Mutations in a minibinder against a CdiI immunity protein domain-containing protein

The target is a CdiI immunity protein domain-containing protein.

Target sequence: MAKAPVIENIVRQHAEMAAHLWNIYDHHLLHPDDNPDMDEERLARLVERLEAHLDGLRTAEEAGREIAQALYAEFPEAGELFVLRMLSSSQPLKVATLNLERVRAYLAATLPQQS

Starting binder sequence: PKKLSKEEAIEYQRERMEKLAPYLSPYELKNSQKAFDYRAKNFDLILEFRLKFDKDFLDIQFNQ

Backbone model:
């Protein structure tokens, strides 16, 4: 039986989408007033999609980790780092369990004033 | 590992945003545009924040 090959484009699309959705999520944590239409239900749907893409990378096993690492090496940005760290963690990530109050307090204390 | 200039990093983010836009909901798409505008305007501040935040990121995320 020929096993289905891990298609690099499909796995890379998971990594790119996860990195992008994380950047969107991260921005909403910092600036929730920029898009008041992003309510809790819509944010939860974003988190579900982010988790699904991370699961897609995990299903690809070593290929998912290698592609995420290559993506970060090529584009060392926050979303790519997030994806790489989520694939390197021994603990399953549930983005929906993120403590938003603690994250917002930390971000408010560490970011300079915006104009 | 490649080191991008500020302009190259901003262009990468724009290209990714445009490439992925058809796969976003209207609400995600609005946030995507806002996130891009903010990151392009505040590139150096975001980079500094990300370096500090990444040290504590998983601890904050899973510490309850």
């Amino acid at each position: 039986m020929a096993k289905a090959p891990v298609i690099e484009n499909i796995v890379r699309q998971h990594a790119e989408m996860a990195a992008h959705l994380w950047n969107i999520y991260d921005h909403h944590l910092l600036h929730p007033d920029d898009n008041p239409d992003m309510d809790e239900e819509r944010l939860a749907r974003l988190v579900e999609r982010l988790e699904a893409h991370l699961d897609g990378l995990r299903t690809a096993e070593e290929a998912g980790r290698e592609i995420a690492q290559a993506l970060y090496a090529e584009f060392p940005e926050a979303g790519e780092l997030f994806v790489l760290r989520m694939l390197s963690s021994s603990q399953p990530l549930k983005v929906a369990t993120l403590n938003l109050e603690r994250v917002r307090a930390y971000l408010a204390a560490t970011l300079p004033q915006q104009s | 590992p490649k080191k991008l200039s500020k302009e190259e990093a901003i262009e990468y983010q724009r290209e990714r945003m445009e490439k992925l836009a058809p796969y976003l909901s209207p609400y995600e798409l609005k946030n995507s545009q806002k996130a891009f505008d903010y990151r392009a305007k505040n590139f150096d501040l975001i980079l500094e924040f990300r370096l500090k935040f990444d040290k504590d990121f998983l601890d904050i995320q899973f510490n309850q």

Nothing here is measured; every structure and outcome is a computed prediction.

Trial 1. Is Y27E with R50S in the starting binder predicted to be deleterious to binding? Result: No, it is neutral. Binder Glu27 gives up the tyrosine's contacts with target Asn35, Asp37 and Met38, but forms a salt bridge with target Arg42. Binder Ser50 loses the arginine's salt bridge to target Asp26. One charge pair may compensate for the other. The starting design remains the current lead.

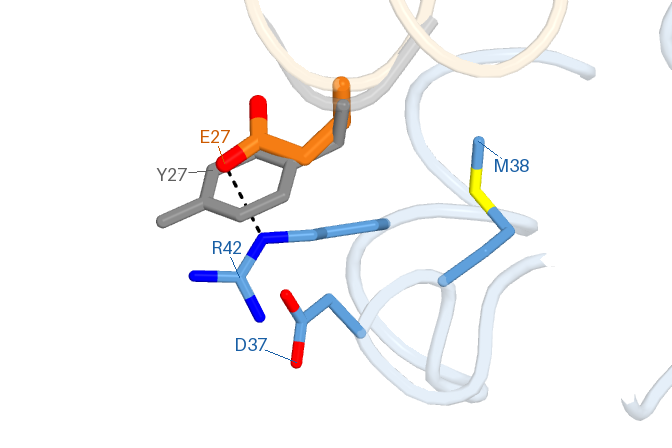
Y27E beside target Asp37, Met38 and Arg42, with the old side chain gray, the new one orange and target residues blue. Here and below, any dashes link polar atoms that lie close in one sampled model; the description keeps to bonds found in a majority of the models.

Trial 2. Up, down, or flat: how does the Y23E and L24S variant affect predicted binding? Result: Down, sharply. In the current lead, binder loop residue Tyr23 rests on target Met17, and binder Leu24 on target Ile24. The variant cannot be placed reliably, so its contacts are unknown, but two polar replacements plausibly suit this hydrophobic patch poorly. Neither is kept.

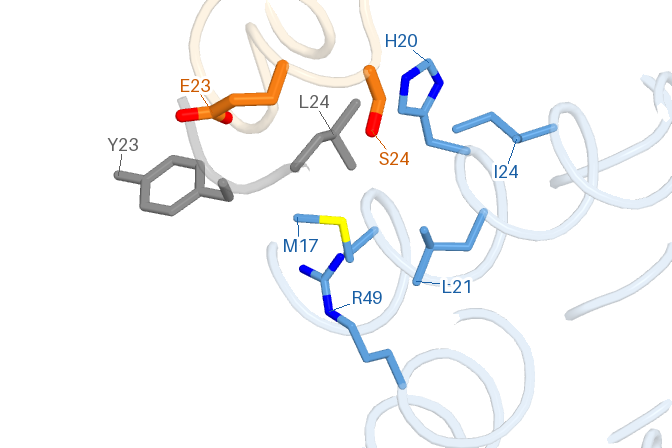
Y23E and L24S laid onto the earlier design's pose, near target Met17, His20, Leu21, Ile24 and Arg49.

Trial 3. How do P1V and L24S affect the computed favorability of binding? Result: It goes down. Binder Pro1 only grazes target Ala73, whereas binder Leu24 lies against target Ile24. Again no dependable arrangement emerges, and the pair is dropped. Losing the leucine is the likely shared cause here and in trial 2, although L24S is never tested alone.

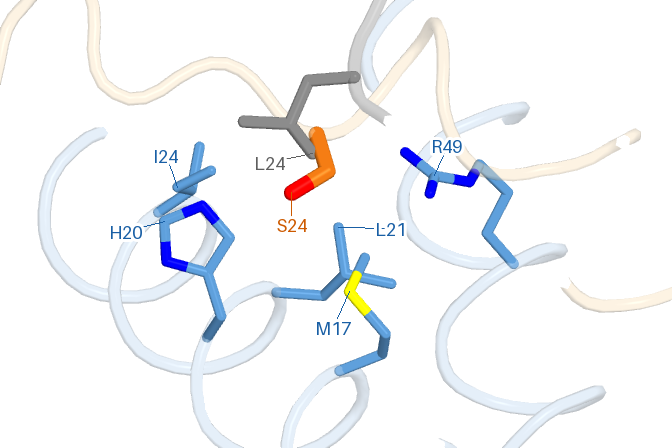
L24S with target Met17, His20, Leu21, Ile24 and Arg49.

Trial 4. Does R16H with Y27E raise, lower, or preserve predicted binding? Result: It lowers it. Binder Arg16, in the first helix, lies along target Ala19 and His20 and pairs with target Glu80. The variant's contacts are uncertain. Because Y27E is tolerated in trial 1, suspicion falls on the histidine or on the combination. The current lead stands.

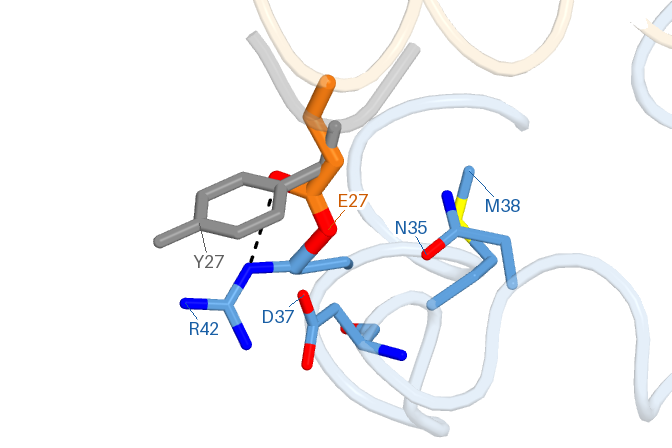
Y27E with target Asn35, Asp37, Met38 and Arg42.

Trial 5. Is the effect of R16F with Y38S on modelled affinity positive, negative, or null? Result: Negative. The mutations remove the charge that binder Arg16 offers target Glu80 and the ring that binder Tyr38 lays against target His27 and His31. Either might matter, and without a trustworthy model of the complex the cause stays open. Both are discarded.

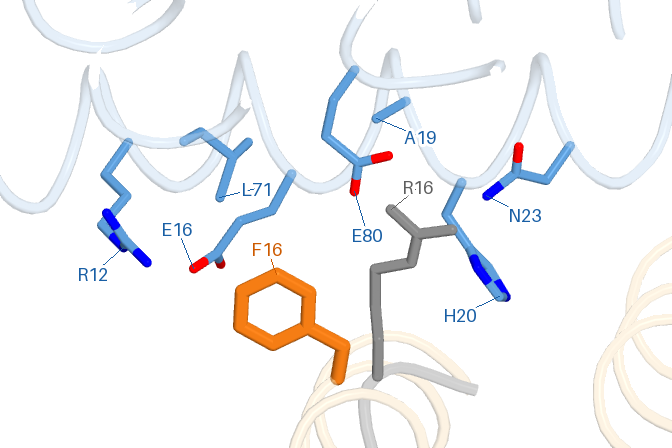
R16F among target residues including Glu16, Ala19, His20 and Glu80.

Trial 6. Is D54V with K55D expected to be deleterious to binding? Result: No, it is strongly advantageous. In the binder's second helix, Asp54 contacts only target Leu81, while its valine replacement nestles among target Trp22, Ala78, Leu81 and Phe82. Binder Lys55 has no stable partner, but an aspartate there forms a salt bridge with target Arg85. Nearby, binder Leu51 and Phe53 gain packing. Taking a charge out of a hydrophobic pocket and adding a complementary one beside it may both help. This variant becomes the current lead.

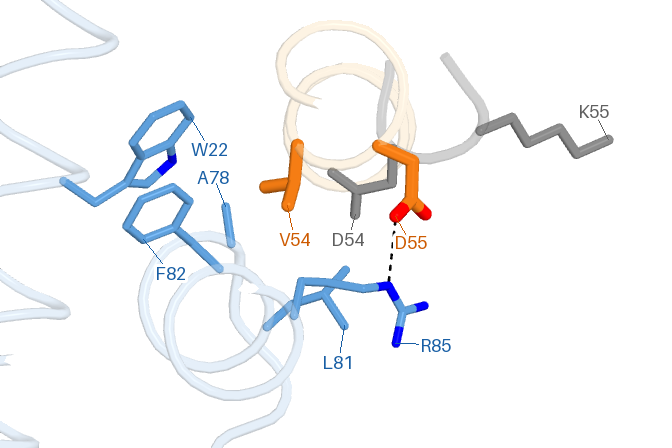
D54V and K55D with target Trp22, Ala78, Leu81, Phe82 and Arg85, the old binder laid onto the new pose.

Trial 7. Is Y12H with N31T predicted to harm binding? Result: No, it is advantageous. Binder His12 keeps the tyrosine's contact with target Phe75 but loses its hydrogen bond to target Glu80. Binder Thr31, like the asparagine, touches target Ile24 and hydrogen-bonds to target Asn35, while exchanging target Met38 for His27. Threonine's methyl and hydroxyl may suit this mixed surface, though the contacts do not clearly explain the gain. Both mutations join the current lead.

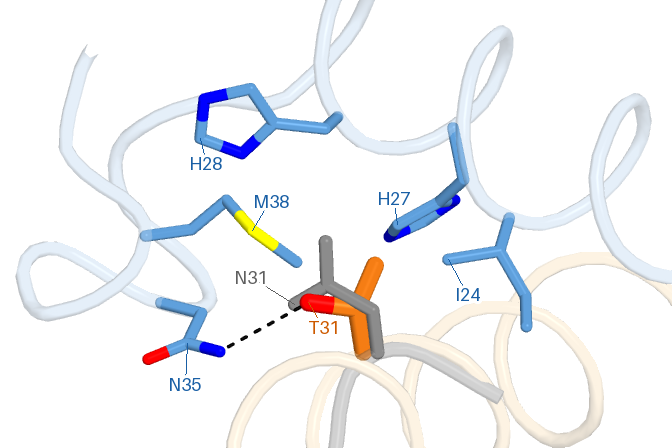
N31T with target Ile24, His27, His28, Asn35 and Met38.

Trial 8. Up, down, or flat: what does the R16L and F53R variant do to computed binding? Result: Down. Binder Phe53 sits in a largely hydrophobic cluster that includes target Trp22, Leu29, Val103, Tyr106 and Leu107. Arginine trades that for a salt bridge to target Asp26 and contact with target Leu30, probably a poor exchange. Binder Leu16 also loses the bridge to target Glu80, so the blame cannot be divided. The current lead is unchanged.

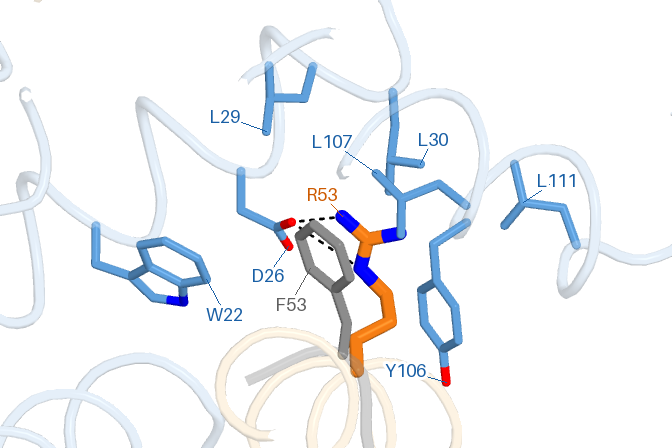
F53R among target residues including Trp22, Asp26, Leu29, Leu30, Tyr106 and Leu107.

Trial 9. How is the predicted favorability of binding affected by R39Y with L47H? Result: It goes up. Binder Arg39 engages target Asn23 and Asp26, whereas the tyrosine hydrogen-bonds to target Glu77. Binder His47 just brushes target Pro76 and Glu77, where the leucine makes no lasting contact. Binder Leu4 and His12 also gain contacts on that target loop, so the benefit may come from a better fit around it. The pair is carried into the current lead.

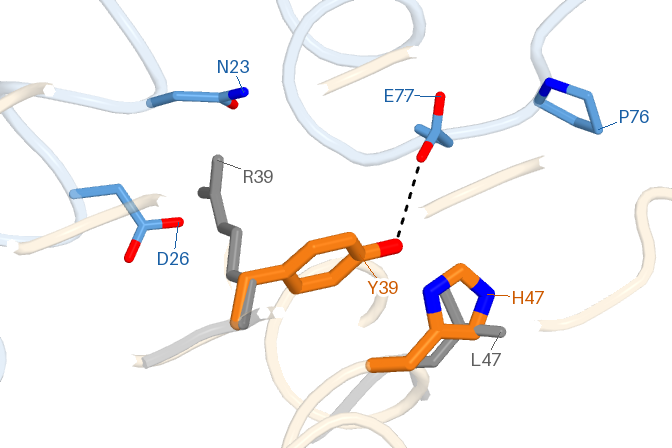
R39Y and L47H with target Asn23, Asp26, Pro76 and Glu77.

Trial 10. Does R16V with Y27S raise, lower, or preserve modelled binding? Result: It preserves it. Binder Val16 still touches target His20 but cannot pair with target Glu80. Binder Ser27 replaces the tyrosine's packing with hydrogen bonds to target Asn35 and the backbone of target Met38. Despite the earlier losses involving binder Arg16, its salt bridge appears dispensable, at least in this combination. A tie leaves the current lead in place.

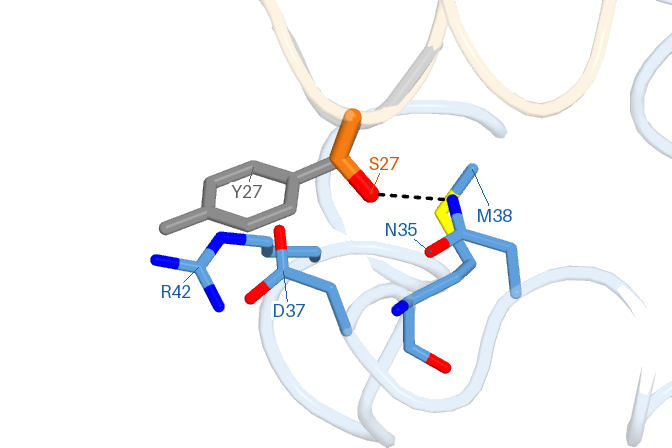
Y27S with target Asn35, Asp37, Met38 and Arg42.

Trial 11. Is the effect of H12R with N42F on predicted affinity positive, negative, or null? Result: Null. Binder Arg12 stays against target Phe75, hydrogen-bonding to the backbone of target Glu74 where the histidine bonds to target Glu77. Binder position 42 hardly reaches target Gln114 with either side chain. This looks like an even trade, and neither mutation is retained.

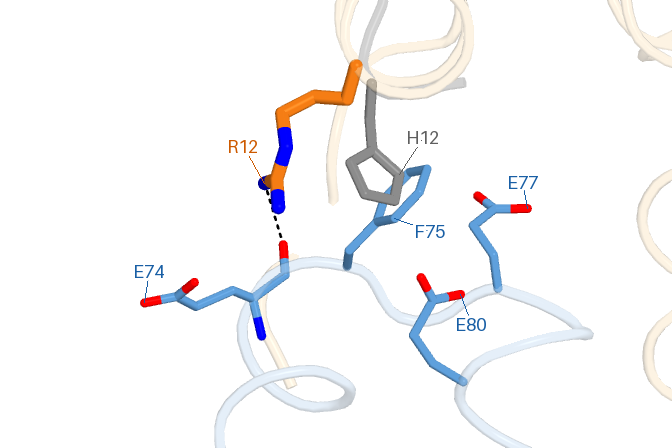
H12R with target Glu74, Phe75, Glu77 and Glu80.

Trial 12. Up, down, or flat: expected binding after A9Y and K34Y? Result: Flat. Binder Tyr9 reaches target Pro76 and Glu77, which the alanine scarcely approaches, but binder Leu4 loses its own contact with that glutamate. Binder Tyr34 leans on target Asp34 as the lysine does. The added rings seem to bring little net benefit, and the current lead holds.

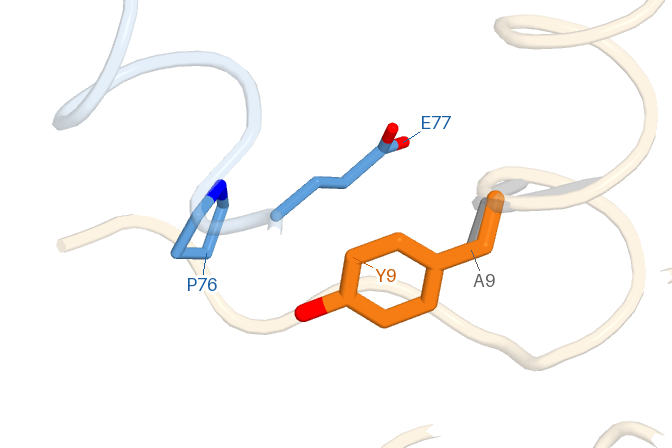
A9Y with target Pro76 and Glu77.

Trial 13. Is Q13V with D56K predicted to be deleterious to binding? Result: No, it is neutral. Binder Val13 loses the glutamine's hydrogen bonds to target Asn23 and Glu77. Binder Lys56 still touches target Tyr106, but lacks the aspartate's hydrogen bond and puts a positive charge near target Arg102. These changes look unfavorable, so the contacts do not explain the tie. The pair is set aside.

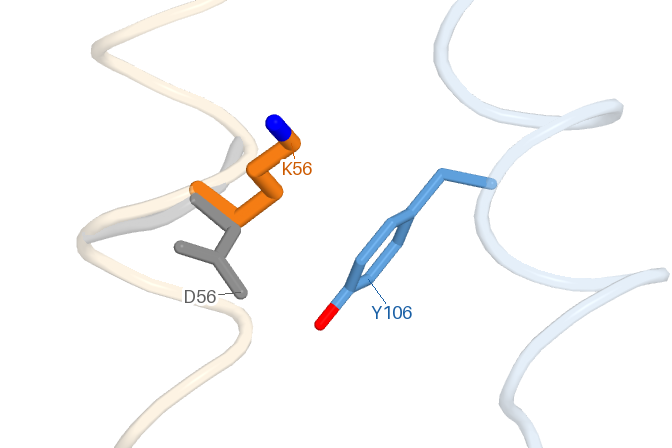
D56K with target Tyr106.

Trial 14. Up, down, or flat: how does the T31V and I60Q variant affect modelled binding? Result: Down. Binder Val31 keeps contact with target Ile24 but has no hydroxyl to bond with target Asn35. Binder Ile60 fits against target Asn99, Arg102, Val103 and Tyr106, while glutamine only skims the last of these. The lost hydrogen bond, the lost packing or both could be responsible. Neither mutation goes forward.

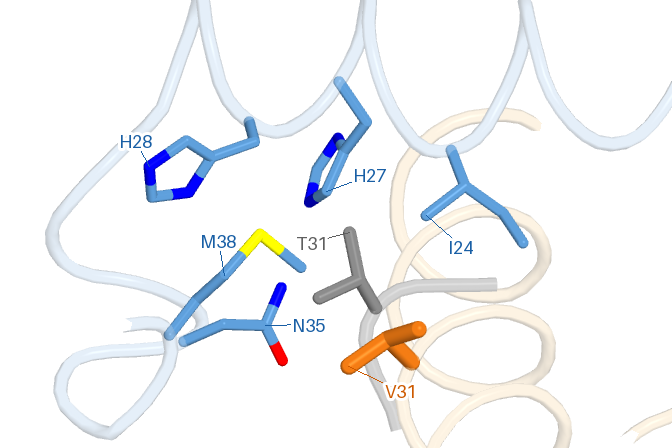
T31V with target Ile24, His27, His28, Asn35 and Met38.

Trial 15. What happens to the computed favorability of binding with L4F and L51D? Result: It goes down steeply. Binder Leu4 spans target Phe75, Pro76 and Glu77, and phenylalanine retains only the first. Binder Leu51 covers target Glu77, Ala78 and Leu81, and aspartate retains only the last. Binder His12 and Gln13 lose hydrogen bonds too. A carboxylate between an acidic residue and hydrophobic ones is plausibly costly, though L4F may contribute. The current lead stays.

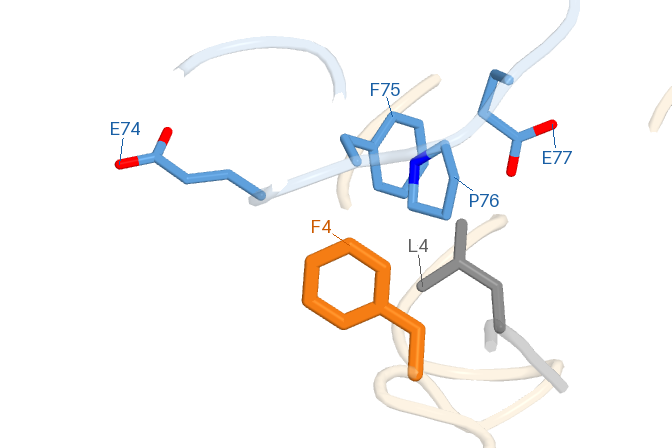
L4F with target Glu74, Phe75, Pro76 and Glu77.

Trial 16. Does F57W with L58V raise, lower, or preserve predicted binding? Result: It preserves it. Binder Trp57 occupies the phenylalanine's site by target Trp22, Tyr25, Leu93 and Val103, gaining target Phe82 and Leu98 while losing target Leu29. Binder Val58 largely gives up the leucine's hold on target Arg85 and Met86. The larger ring may offset the shorter neighbor. The pair is not adopted.

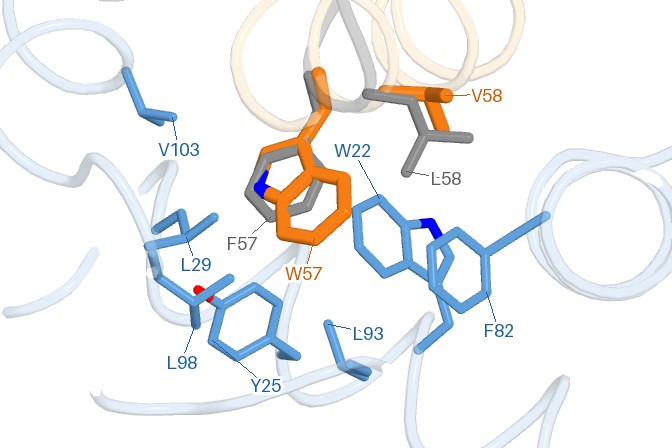
F57W and L58V with target Trp22, Tyr25, Leu29, Phe82, Leu93, Leu98 and Val103.

Trial 17. Is the effect of M17T with L51M on expected affinity positive, negative, or null? Result: Null. Binder position 17 makes only glancing contact with target His20 before and after. Binder Met51 covers target Glu77, Ala78 and Leu81 just as leucine does. Together with trial 15, this suggests that the site prefers a sizeable nonpolar side chain. The current lead is retained.

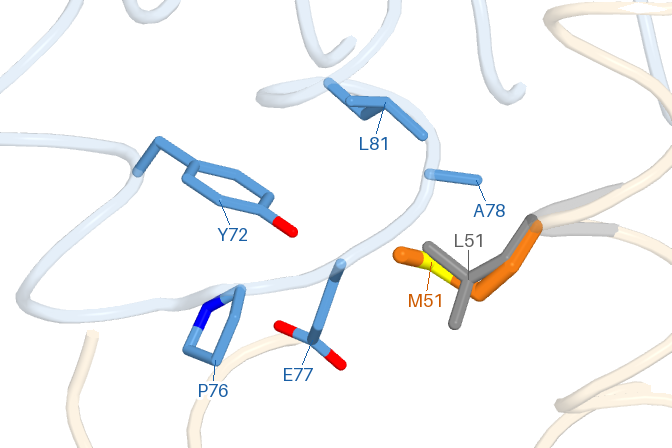
L51M with target Tyr72, Pro76, Glu77, Ala78 and Leu81.

Trial 18. Up, down, or flat: predicted binding after R50T and F62I? Result: Flat. Binder Thr50 loses the arginine's salt bridge to target Asp26 and hydrogen bond to target His27. Binder Ile62 surrenders most of the phenylalanine's contact with target Met86, Gln91 and Leu93. New hydrogen bonds from binder Arg16, Asn63 and Gln64 may compensate, or the lost contacts may matter little, as trial 1 also allows for binder Arg50. Neither mutation is kept.

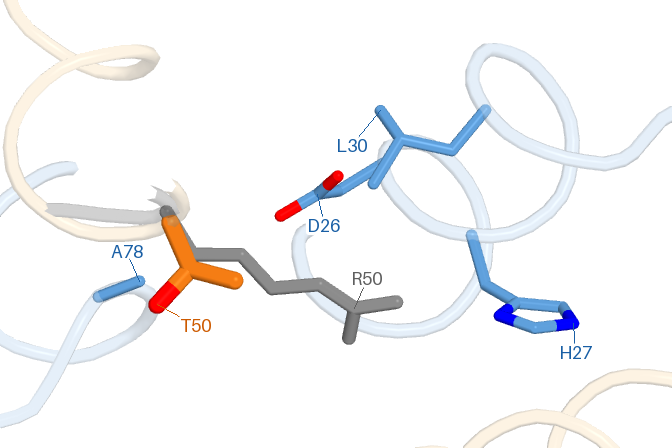
R50T with target Asp26, His27, Leu30 and Ala78.

The best design overall is the variant from trial 9, which carries Y12H, N31T, R39Y, L47H, D54V and K55D. It is predicted to bind far better than the starting design, and its interface is modelled with confidence.

Final binder sequence: PKKLSKEEAIEHQRERMEKLAPYLSPYELKTSQKAFDYYAKNFDLIHEFRLKFVDDFLDIQFNQ

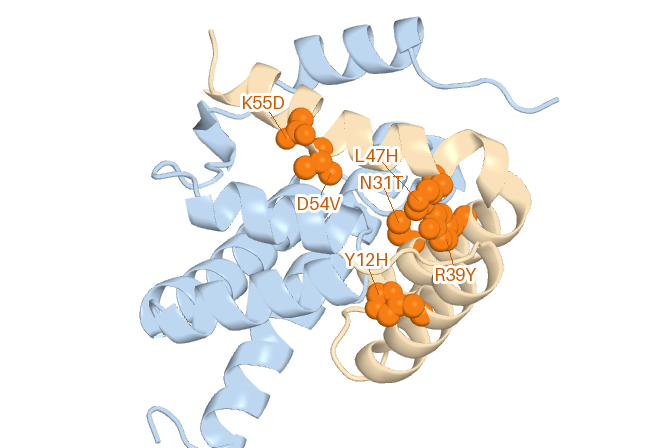
The whole final complex, with the target pale blue, the binder pale orange and side chains that differ from the start shown as orange spheres.

What, then, does this target want? Above all, the predictions favor a hydrophobic face on the binder's second helix, set against target Trp22, Leu81, Phe82, Val103 and their neighbors. On the binder, that means leucine or methionine at 51, phenylalanine at 53, valine at 54, an aromatic ring at 57 and isoleucine at 60, with aspartate at 55 to meet target Arg85.

They also favor binder Tyr23 and Leu24 over target Met17 and Ile24, and a small hydrogen-bonding side chain at binder position 31 near target Asn35. Binder Leu4, His12 and Tyr39 together hold the target loop from Phe75 to Glu77. Binder positions 27 and 50 are more forgiving, while position 16 calls for caution, since only the variant with valine there holds level.

The predictions argue against putting a charge at binder positions 51, 53 or 54, against polar replacements at 24 or 60, and against giving up broad hydrophobic packing for a salt bridge. Because every trial changes two residues at once, each preference for a single position remains an inference.